The target is the Zn-dependent peptidase ImmA (M78 family) from Desulfovibrio.

Target sequence: MSSWQKVLDTAKDLRNRYHHDGQPLEETFRKICSEKNIELQYAEQGEHTSQKDGKLTITLPLNTSRVRDNFTMAHELGHIFLEHPLNEDGVIHRSGVSTKEEVEANLFAAEFLMPKEQFIEAAKKYNYDEKQLSNEFEVSKTASLVRMSALKLTSK

Starting minibinder sequence: MTLEELEELLELFERVEELAEEEGKDFSFFLPYENEEGEVLFMVPIKDDIEEIRRIIKDLKKAIKEAQ

The predicted pose of the binder on its target:
């Protein structure tokens, strides 16, 4: 209850500040990175956040779908805004064994991309259809399905 | 975890498996699955690791059998 609420509130506050109706997530991410001086780059060793000379960089993998990139961006922003510590190389990694920080970053991403109240409303509007939800929130169908299950939303 | 929670997770993962075969590389990462009390019961993989999804399904079926 307690530690998860801080994660959820942080995600809600960030989304509410930068995301507006009708705005694609790509623009929202650009606004956040611009204001917070976060550089975005693409590399084969993607899916991490690094810091050099006080400059934060989010690295995304090459040849991934837009919906996967959205989740990766939200996940890495979670590490940044939850102030997760850098590892020995000055890098925050998303991969591997789940740690508390990785759980928090995933919870952050879920709330940022699919805010609970808006997602519940959309699920009812679309009769719990994961395809329409995935289009609405710019996430994968699997993410929509898992989000519905986690929020106890069902078509019946 | 209760029998009901295990059965809900199994149903979810079987549907995740179906979508994993369809979507390919459009998987995202992990999403937490919580009970009504806000406890994280499981981190649901939503990436294209179909073998991990299948292993989880096997483990859930075993857990359900043992809870009966």
């Amino acid at each position: 209850m307690s530690s998860w609420q801080k994660v959820l509130d942080t995600a809600k506050d960030l989304r509410n500040r930068y995301h507006h109706d009708g705005q694609p997530l790509e623009e929202t991410f650009r606004k956040i990175c611009s204001e917070k001086n976060i550089e975005l780059q693409y590399a084969e060793q993607g899916e991490h956040t690094s810091q050099k000379d006080g400059k934060l960089t989010i690295t995304l993998p090459l040849n991934t779908s837009r919906v996967r990139d959205n989740f990766t961006m939200a996940h890495e922003l979670g590490h940044i805004f939850l102030e997760h510590p850098l590892n020995e190389d000055g890098v925050i990694h998303r991969s591997g064994v789940s740690t508390k920080e990785e759980v928090e970053a995933n919870l952050f991403a879920a709330e940022f991309l699919m805010p609970k109240e808006q997602f519940i409303e959309a699920a009812k509007k679309y009769n719990y259809d994961e395809k329409q939800l995935s289009n609405e929130f710019e996430v994968s169908k699997t993410a929509s399905l898992v989000r519905m299950s986690a929020l106890k939303l069902t078509s019946k | 975890m209760t029998l009901e929670e295990l059965e809900e997770l199994l149903e979810l993962f079987e549907r995740v498996e179906e979508l994993a075969e369809e979507e390919g590389k459009d998987f995202s990462f992990f999403l937490p699955y919580e009970n009504e009390e806000g406890e994280v019961l499981f981190m649901v993989p939503i990436k294209d690791d179909i073998e991990e999804i299948r292993r989880i399904i096997k483990d859930l079926k075993k857990a359900i059998k043992e809870a009966q």

All structures and binding effects described here are computed, and none has been measured.

## Variant 1: position 27

The edit F27->K brings a predicted loss. In the starting design, this loop phenylalanine only grazes the target's R68 and T142. With lysine, the binder has no reliably modelled placement, a result that such light contacts do not explain.

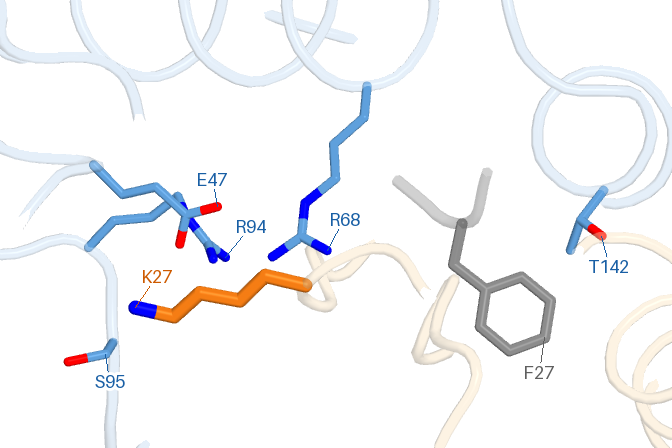
F27->K, overlaid on the parent's pose near target E47, R68 and T142, with the old side chain gray, the new one orange and target residues blue. Dashes in these pictures mark polar contacts in a single prediction; the text counts only contacts that most of the models share.

## Variant 2: positions 32, 34 and 43

With P32->V, E34->M and M43->D, the modelled interface improves. On the binder's first strand, P32 and E34 hardly reached the target, whereas V32 rests against target V103 and L107, and M34 against W4 and L107. On the second strand, D43 keeps methionine's contact with target V103 and makes hydrogen bonds to S98 and N106.

Covering a nonpolar patch while pairing nearby polar groups plausibly helps, though no edit can be credited alone. This variant becomes the parent, the design on which later edits are made.

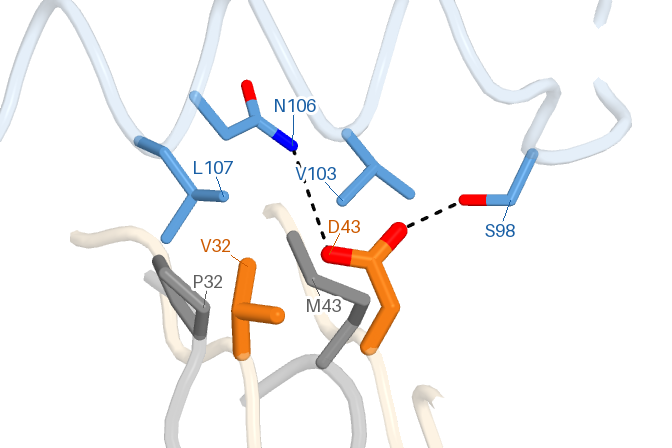
M43->D and P32->V with target S98, V103, N106 and L107.

## Variant 3: position 29

F29->V is predicted to be harmless. The first-strand phenylalanine lies across target T142, A143 and V146, while the smaller valine retains only V146. Binder F30 picks up target A110, perhaps compensating. The ring appears dispensable, but the parent keeps it.

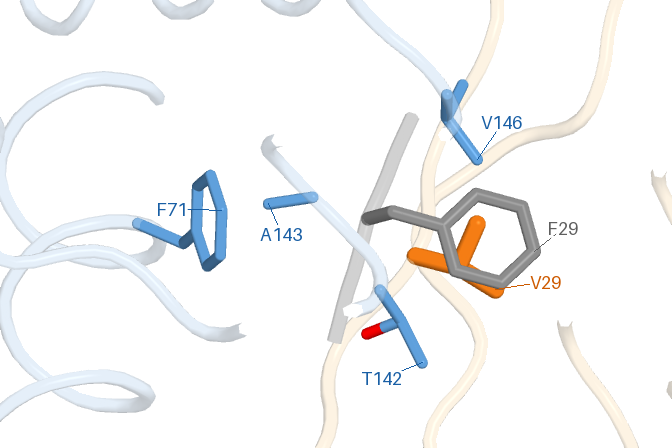
F29->V beside target T142, A143 and V146.

## Variant 4: positions 29, 40 and 47

The combination F29->I, V40->Q and K47->R comes out behind in the prediction. I29 still meets target T142 and V146. In a binder loop, R47 preserves the salt bridge to target E47 and adds bonds to E102 and H75.

However, polar Q40 gives up valine's packing against target W4, and binder V32 loses target V103 and L107. Since position 29 tolerates valine, disruption of this nonpolar patch is a likelier cause.

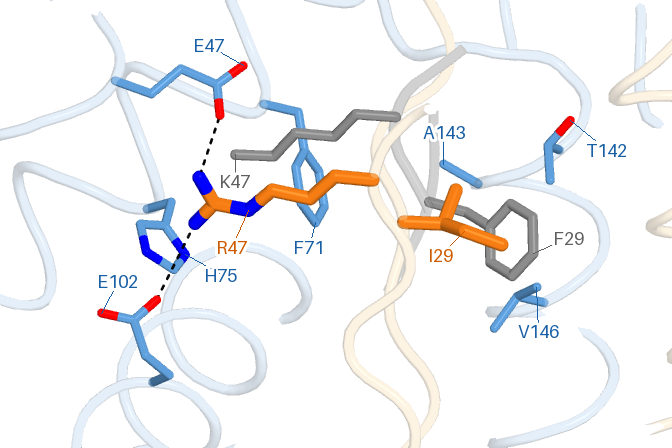
K47->R and F29->I with target E47, H75, E102, T142 and V146.

## Variant 5: positions 23, 30 and 31

Together, E23->Y, F30->H and L31->R produce a large predicted loss. In the parent, helix residue E23 hydrogen-bonds to the target backbone at K141 and T142. F30 nestles among target F71, H75, N106 and A109, and L31 covers V146.

The variant has no dependable pose. Removing a carboxylate while making two hydrophobic strand residues polar may undermine several supports at once.

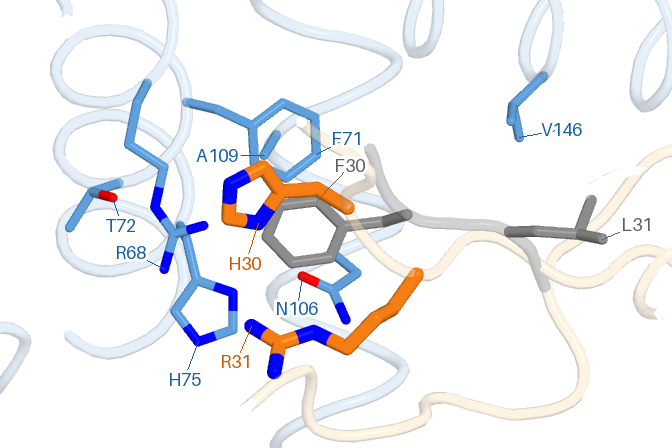
F30->H and L31->R near target F71, H75, N106, A109 and V146.

## Variant 6: positions 12, 26 and 28

Under L12->K, D26->S and S28->V, the modelled interface deteriorates sharply. The parent's L12, on the first helix, touches target L145 and S149. In the following loop, D26 meets target S65, and the backbone of S28 bonds to S140.

No convincing placement remains. Charge beside L145 or a branched side chain in the loop could be responsible, but their effects cannot be separated.

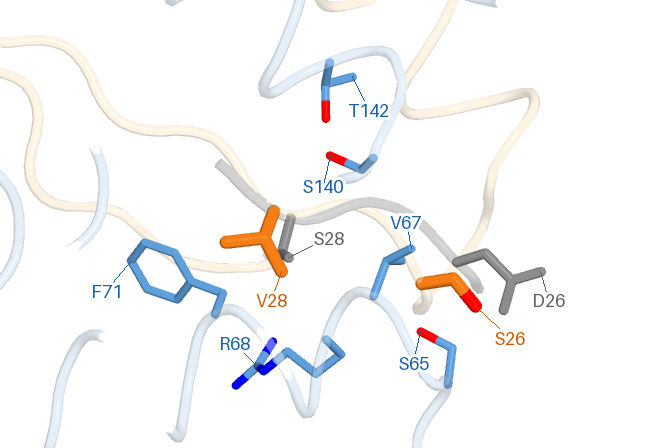
S28->V and D26->S near target S65, F71 and S140.

## Variant 7: position 34

M34->I leaves the prediction essentially unchanged. Isoleucine contacts target W4 and L107 just as methionine does, suggesting that this patch accepts more than one nonpolar shape. The parent retains methionine.

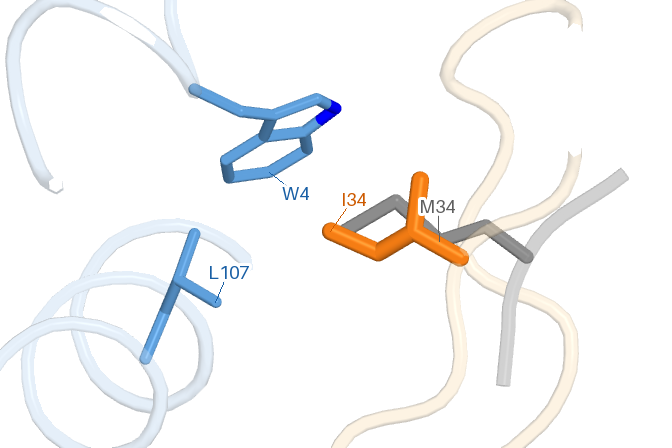
M34->I against target W4 and L107.

## Variant 8: position 45

A predicted gain follows from P45->A. This second-strand position has only glancing contacts, with target N106 before the edit and with F71 and N106 after it. The new packing appears elsewhere: binder S28 reaches target F71, and binder F30 reaches A110 and L113.

Replacing proline restores a backbone NH and relaxes a conformational restriction, which may let the strands settle better. A45 is carried forward.

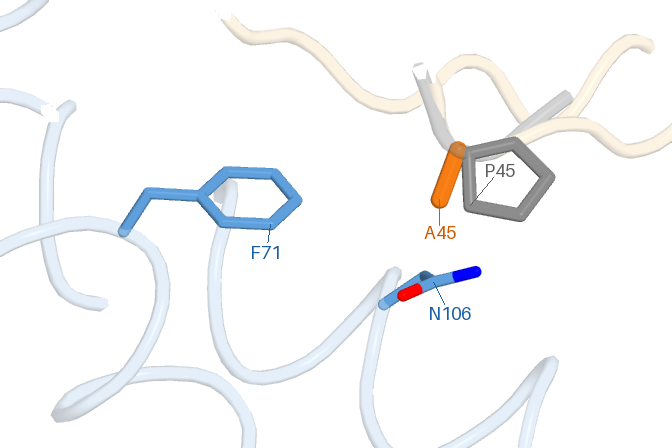
P45->A near target F71 and N106.

## Variant 9: position 33

Y33->W makes no appreciable difference to the prediction. In this parent, the first-strand tyrosine has no persistent target contact, and tryptophan merely brushes target S149, A150 and K152. The larger ring seems to find little to bury, and is not kept.

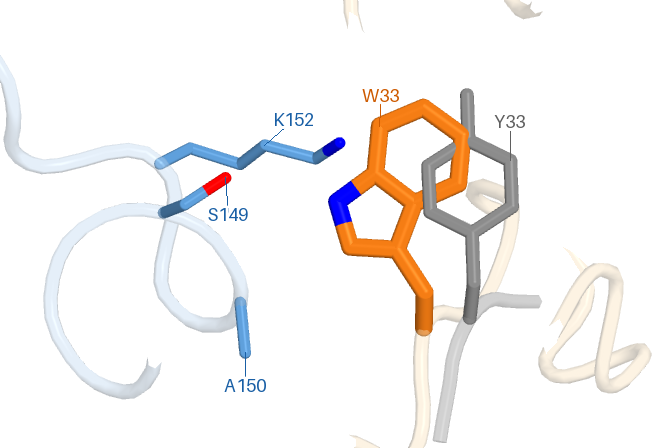
Y33->W near target S149, A150 and K152.

## Variant 10: positions 19, 31 and 34

The set L19->I, L31->Y and M34->R comes out level with the parent in the prediction. On the first helix, I19 preserves leucine's contacts with target E130, K141, T142 and L145. Y31 extends from target V146 to S149 and A150, while R34 keeps W4 but loses L107. Gains and losses may cancel, and the parent stands.

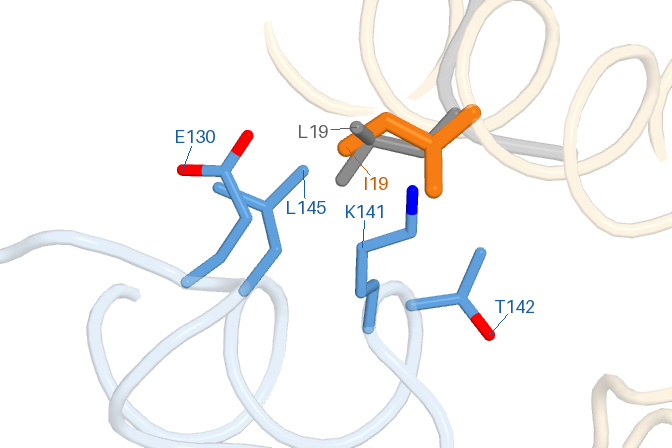
L19->I among target E130, K141, T142 and L145.

## Variant 11: positions 11, 17 and 25

E11->D, E17->L and K25->E are predicted to be harmless as a group. None of these helix and loop positions holds a lasting target contact before or after, which probably explains the tolerance. The edits are not retained.

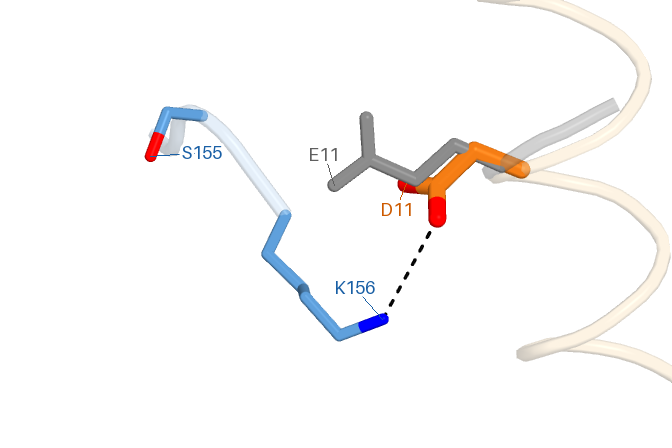
E11->D with target S155 and K156.

## Variant 12: position 31

On its own, L31->R is predicted to be harmful. Arginine still touches target V146 and adds A150, but binder F30 trades target A109 and L113 for L107, and binder E23 loses a hydrogen bond to T142.

A charged group may sit poorly on this nonpolar surface and shift its neighbours. The edit could thus account for part of the larger loss in variant 5.

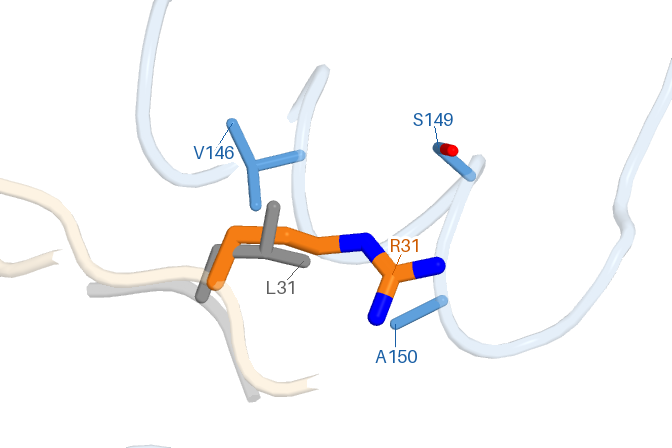
L31->R beside target V146, S149 and A150.

## Variant 13: positions 15, 27 and 47

Introducing R15->F, F27->Y and K47->Y gives a predicted loss. On the first helix, F15 touches target L145 as arginine did, and Y27 remains as peripheral as phenylalanine. Y47 keeps contact with target E47, R68 and F71 but cannot form lysine's salt bridge. Binder L19 also loses target E130 and K141. Lost charge pairing and looser helix packing may both contribute.

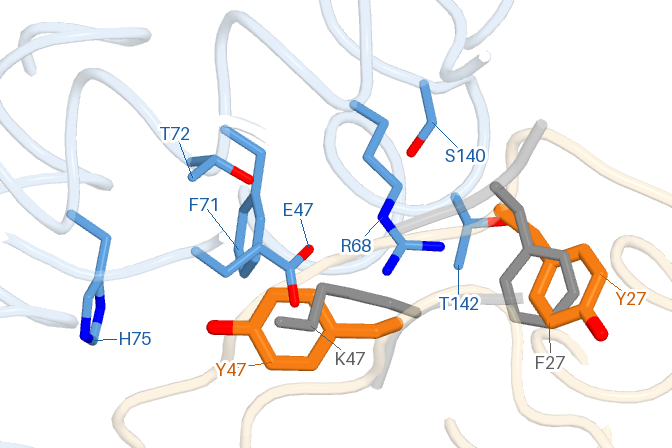
K47->Y and F27->Y with target E47, R68, F71, S140 and T142.

## Variant 14: position 22

The charge reversal E22->R is neutral in the prediction. It removes the helix's salt bridge to target K141, and arginine only skims target E130. That bridge apparently contributes little, as is common for ion pairs exposed to water. E22 stays.

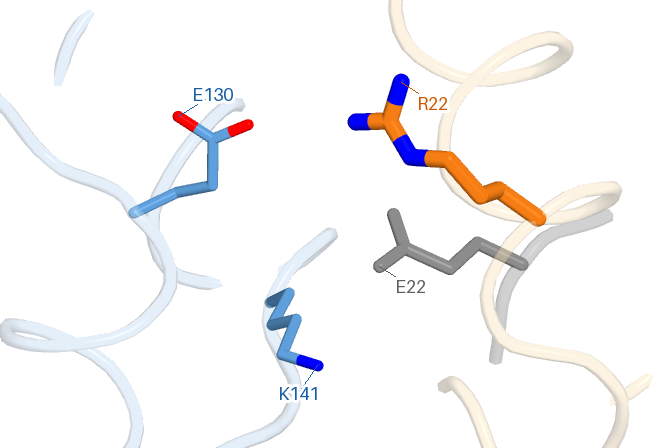
E22->R near target E130 and K141.

## Variant 15: positions 8, 12 and 32

With E8->A, L12->D and V32->I, the design falls behind in the prediction. A8 gives up the helix's salt bridge to target K152. D12 hydrogen-bonds to target S149 and T154 but leaves L145, while I32 preserves valine's contacts.

The new bonds may not repay the lost packing and ion pair. Both charged replacements of L12 occur in losing variants, although neither is tested alone.

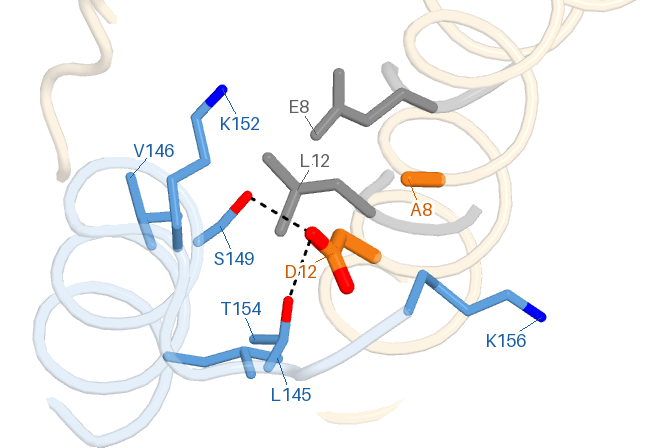
L12->D and E8->A near target L145, S149, K152 and T154.

## Variant 16: position 34

For M34->L, the modelled interface holds steady. Leucine keeps target W4 and loses L107, as arginine did. W4 is the partner shared by every replacement for methionine, and the L107 contact seems optional here. The parent is unchanged.

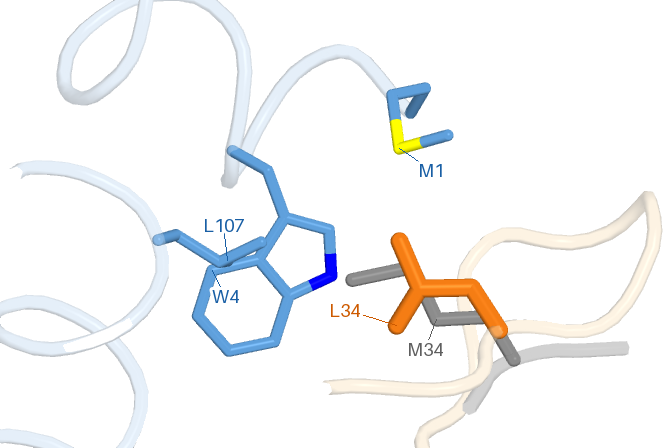
M34->L with target W4 and L107.

## Variant 17: position 28

S28->K results in a predicted loss. Serine touches target F71 and bonds through its backbone to S140 and T142. Lysine adds a salt bridge to target E47, a hydrogen bond to T72 and packing against R68, but the backbone bond to T142 disappears.

Binder K47 also loses target F71. The long side chain may crowd a region that K47 already serves, displacing the loop despite its extra interactions.

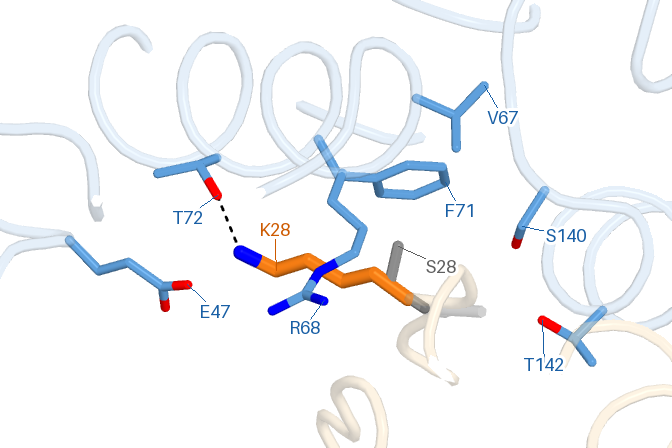
S28->K among target E47, R68, F71, T72, S140 and T142.

## Variant 18: position 27

Made on the current parent, F27->K comes out ahead in the prediction. Phenylalanine only brushes target S140 and T142, whereas K27 forms a backbone hydrogen bond to T142. Binder D26, F30 and V32 gain target V67, H75 and N106 respectively, while binder E22 and E23 lose some contacts around K141.

The new bond uses the main chain, so the benefit may lie in loop placement rather than charge. The same edit loses in variant 1, suggesting that it depends on the intervening strand changes. K27 is kept.

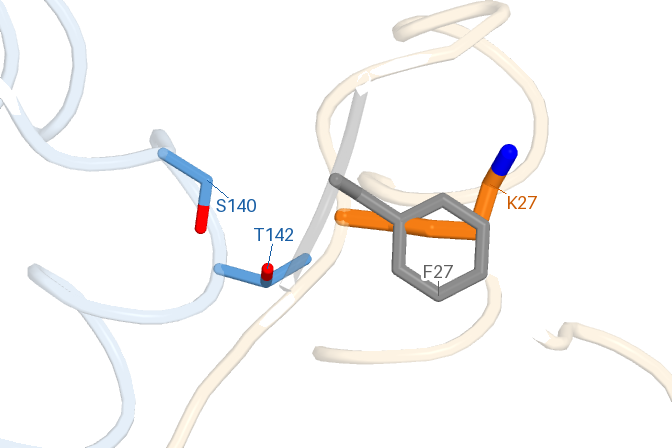
F27->K beside target S140 and T142.

## What the target favors

The best design is variant 18, which combines F27->K, P32->V, E34->M, M43->D and P45->A. It has a confidently modelled interface and a large predicted gain over the start.

Final sequence: MTLEELEELLELFERVEELAEEEGKDKSFFLVYMNEEGEVLFDVAIKDDIEEIRRIIKDLKKAIKEAQ

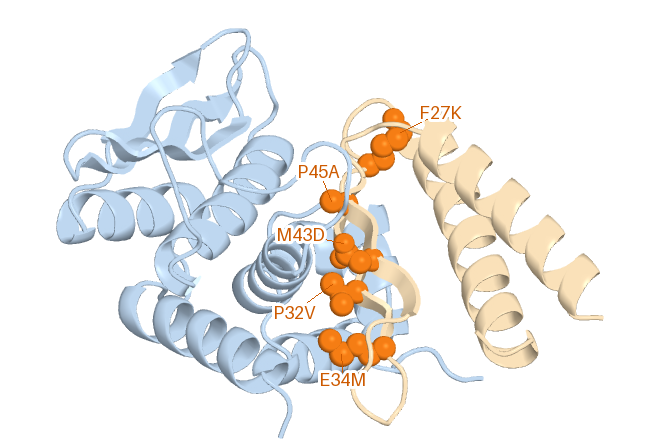
The final complex, with the target pale blue, the binder pale orange and side chains that differ from the start as orange spheres.

The predictions favor hydrophobic binder side chains over three target regions. Binder L12, V16, L19, F29 and L31 cover the surface around T142, L145 and V146. Binder F30 sits by F71, H75 and A109. Binder V32, M34 and V40 cover W4, V103 and L107. Positions 29 and 34 tolerate other aliphatic shapes.

Around this packing, the favored design pairs binder D43 with target S98 and N106, binder K47 with target E47, and binder E8 with target K152, though none is tested in isolation. The predictions also favor serine at 28, alanine over proline at 45 and, with these strands, lysine at 27.

They disfavor arginine at 31 and lysine at 28. Less certainly, because the edits come in groups, they argue against charge at 12, polar replacements at 30 and 40, and tyrosine at 23 or 47. Extra polar contacts bring no predicted benefit in the variants where they come at the expense of existing packing or backbone bonds.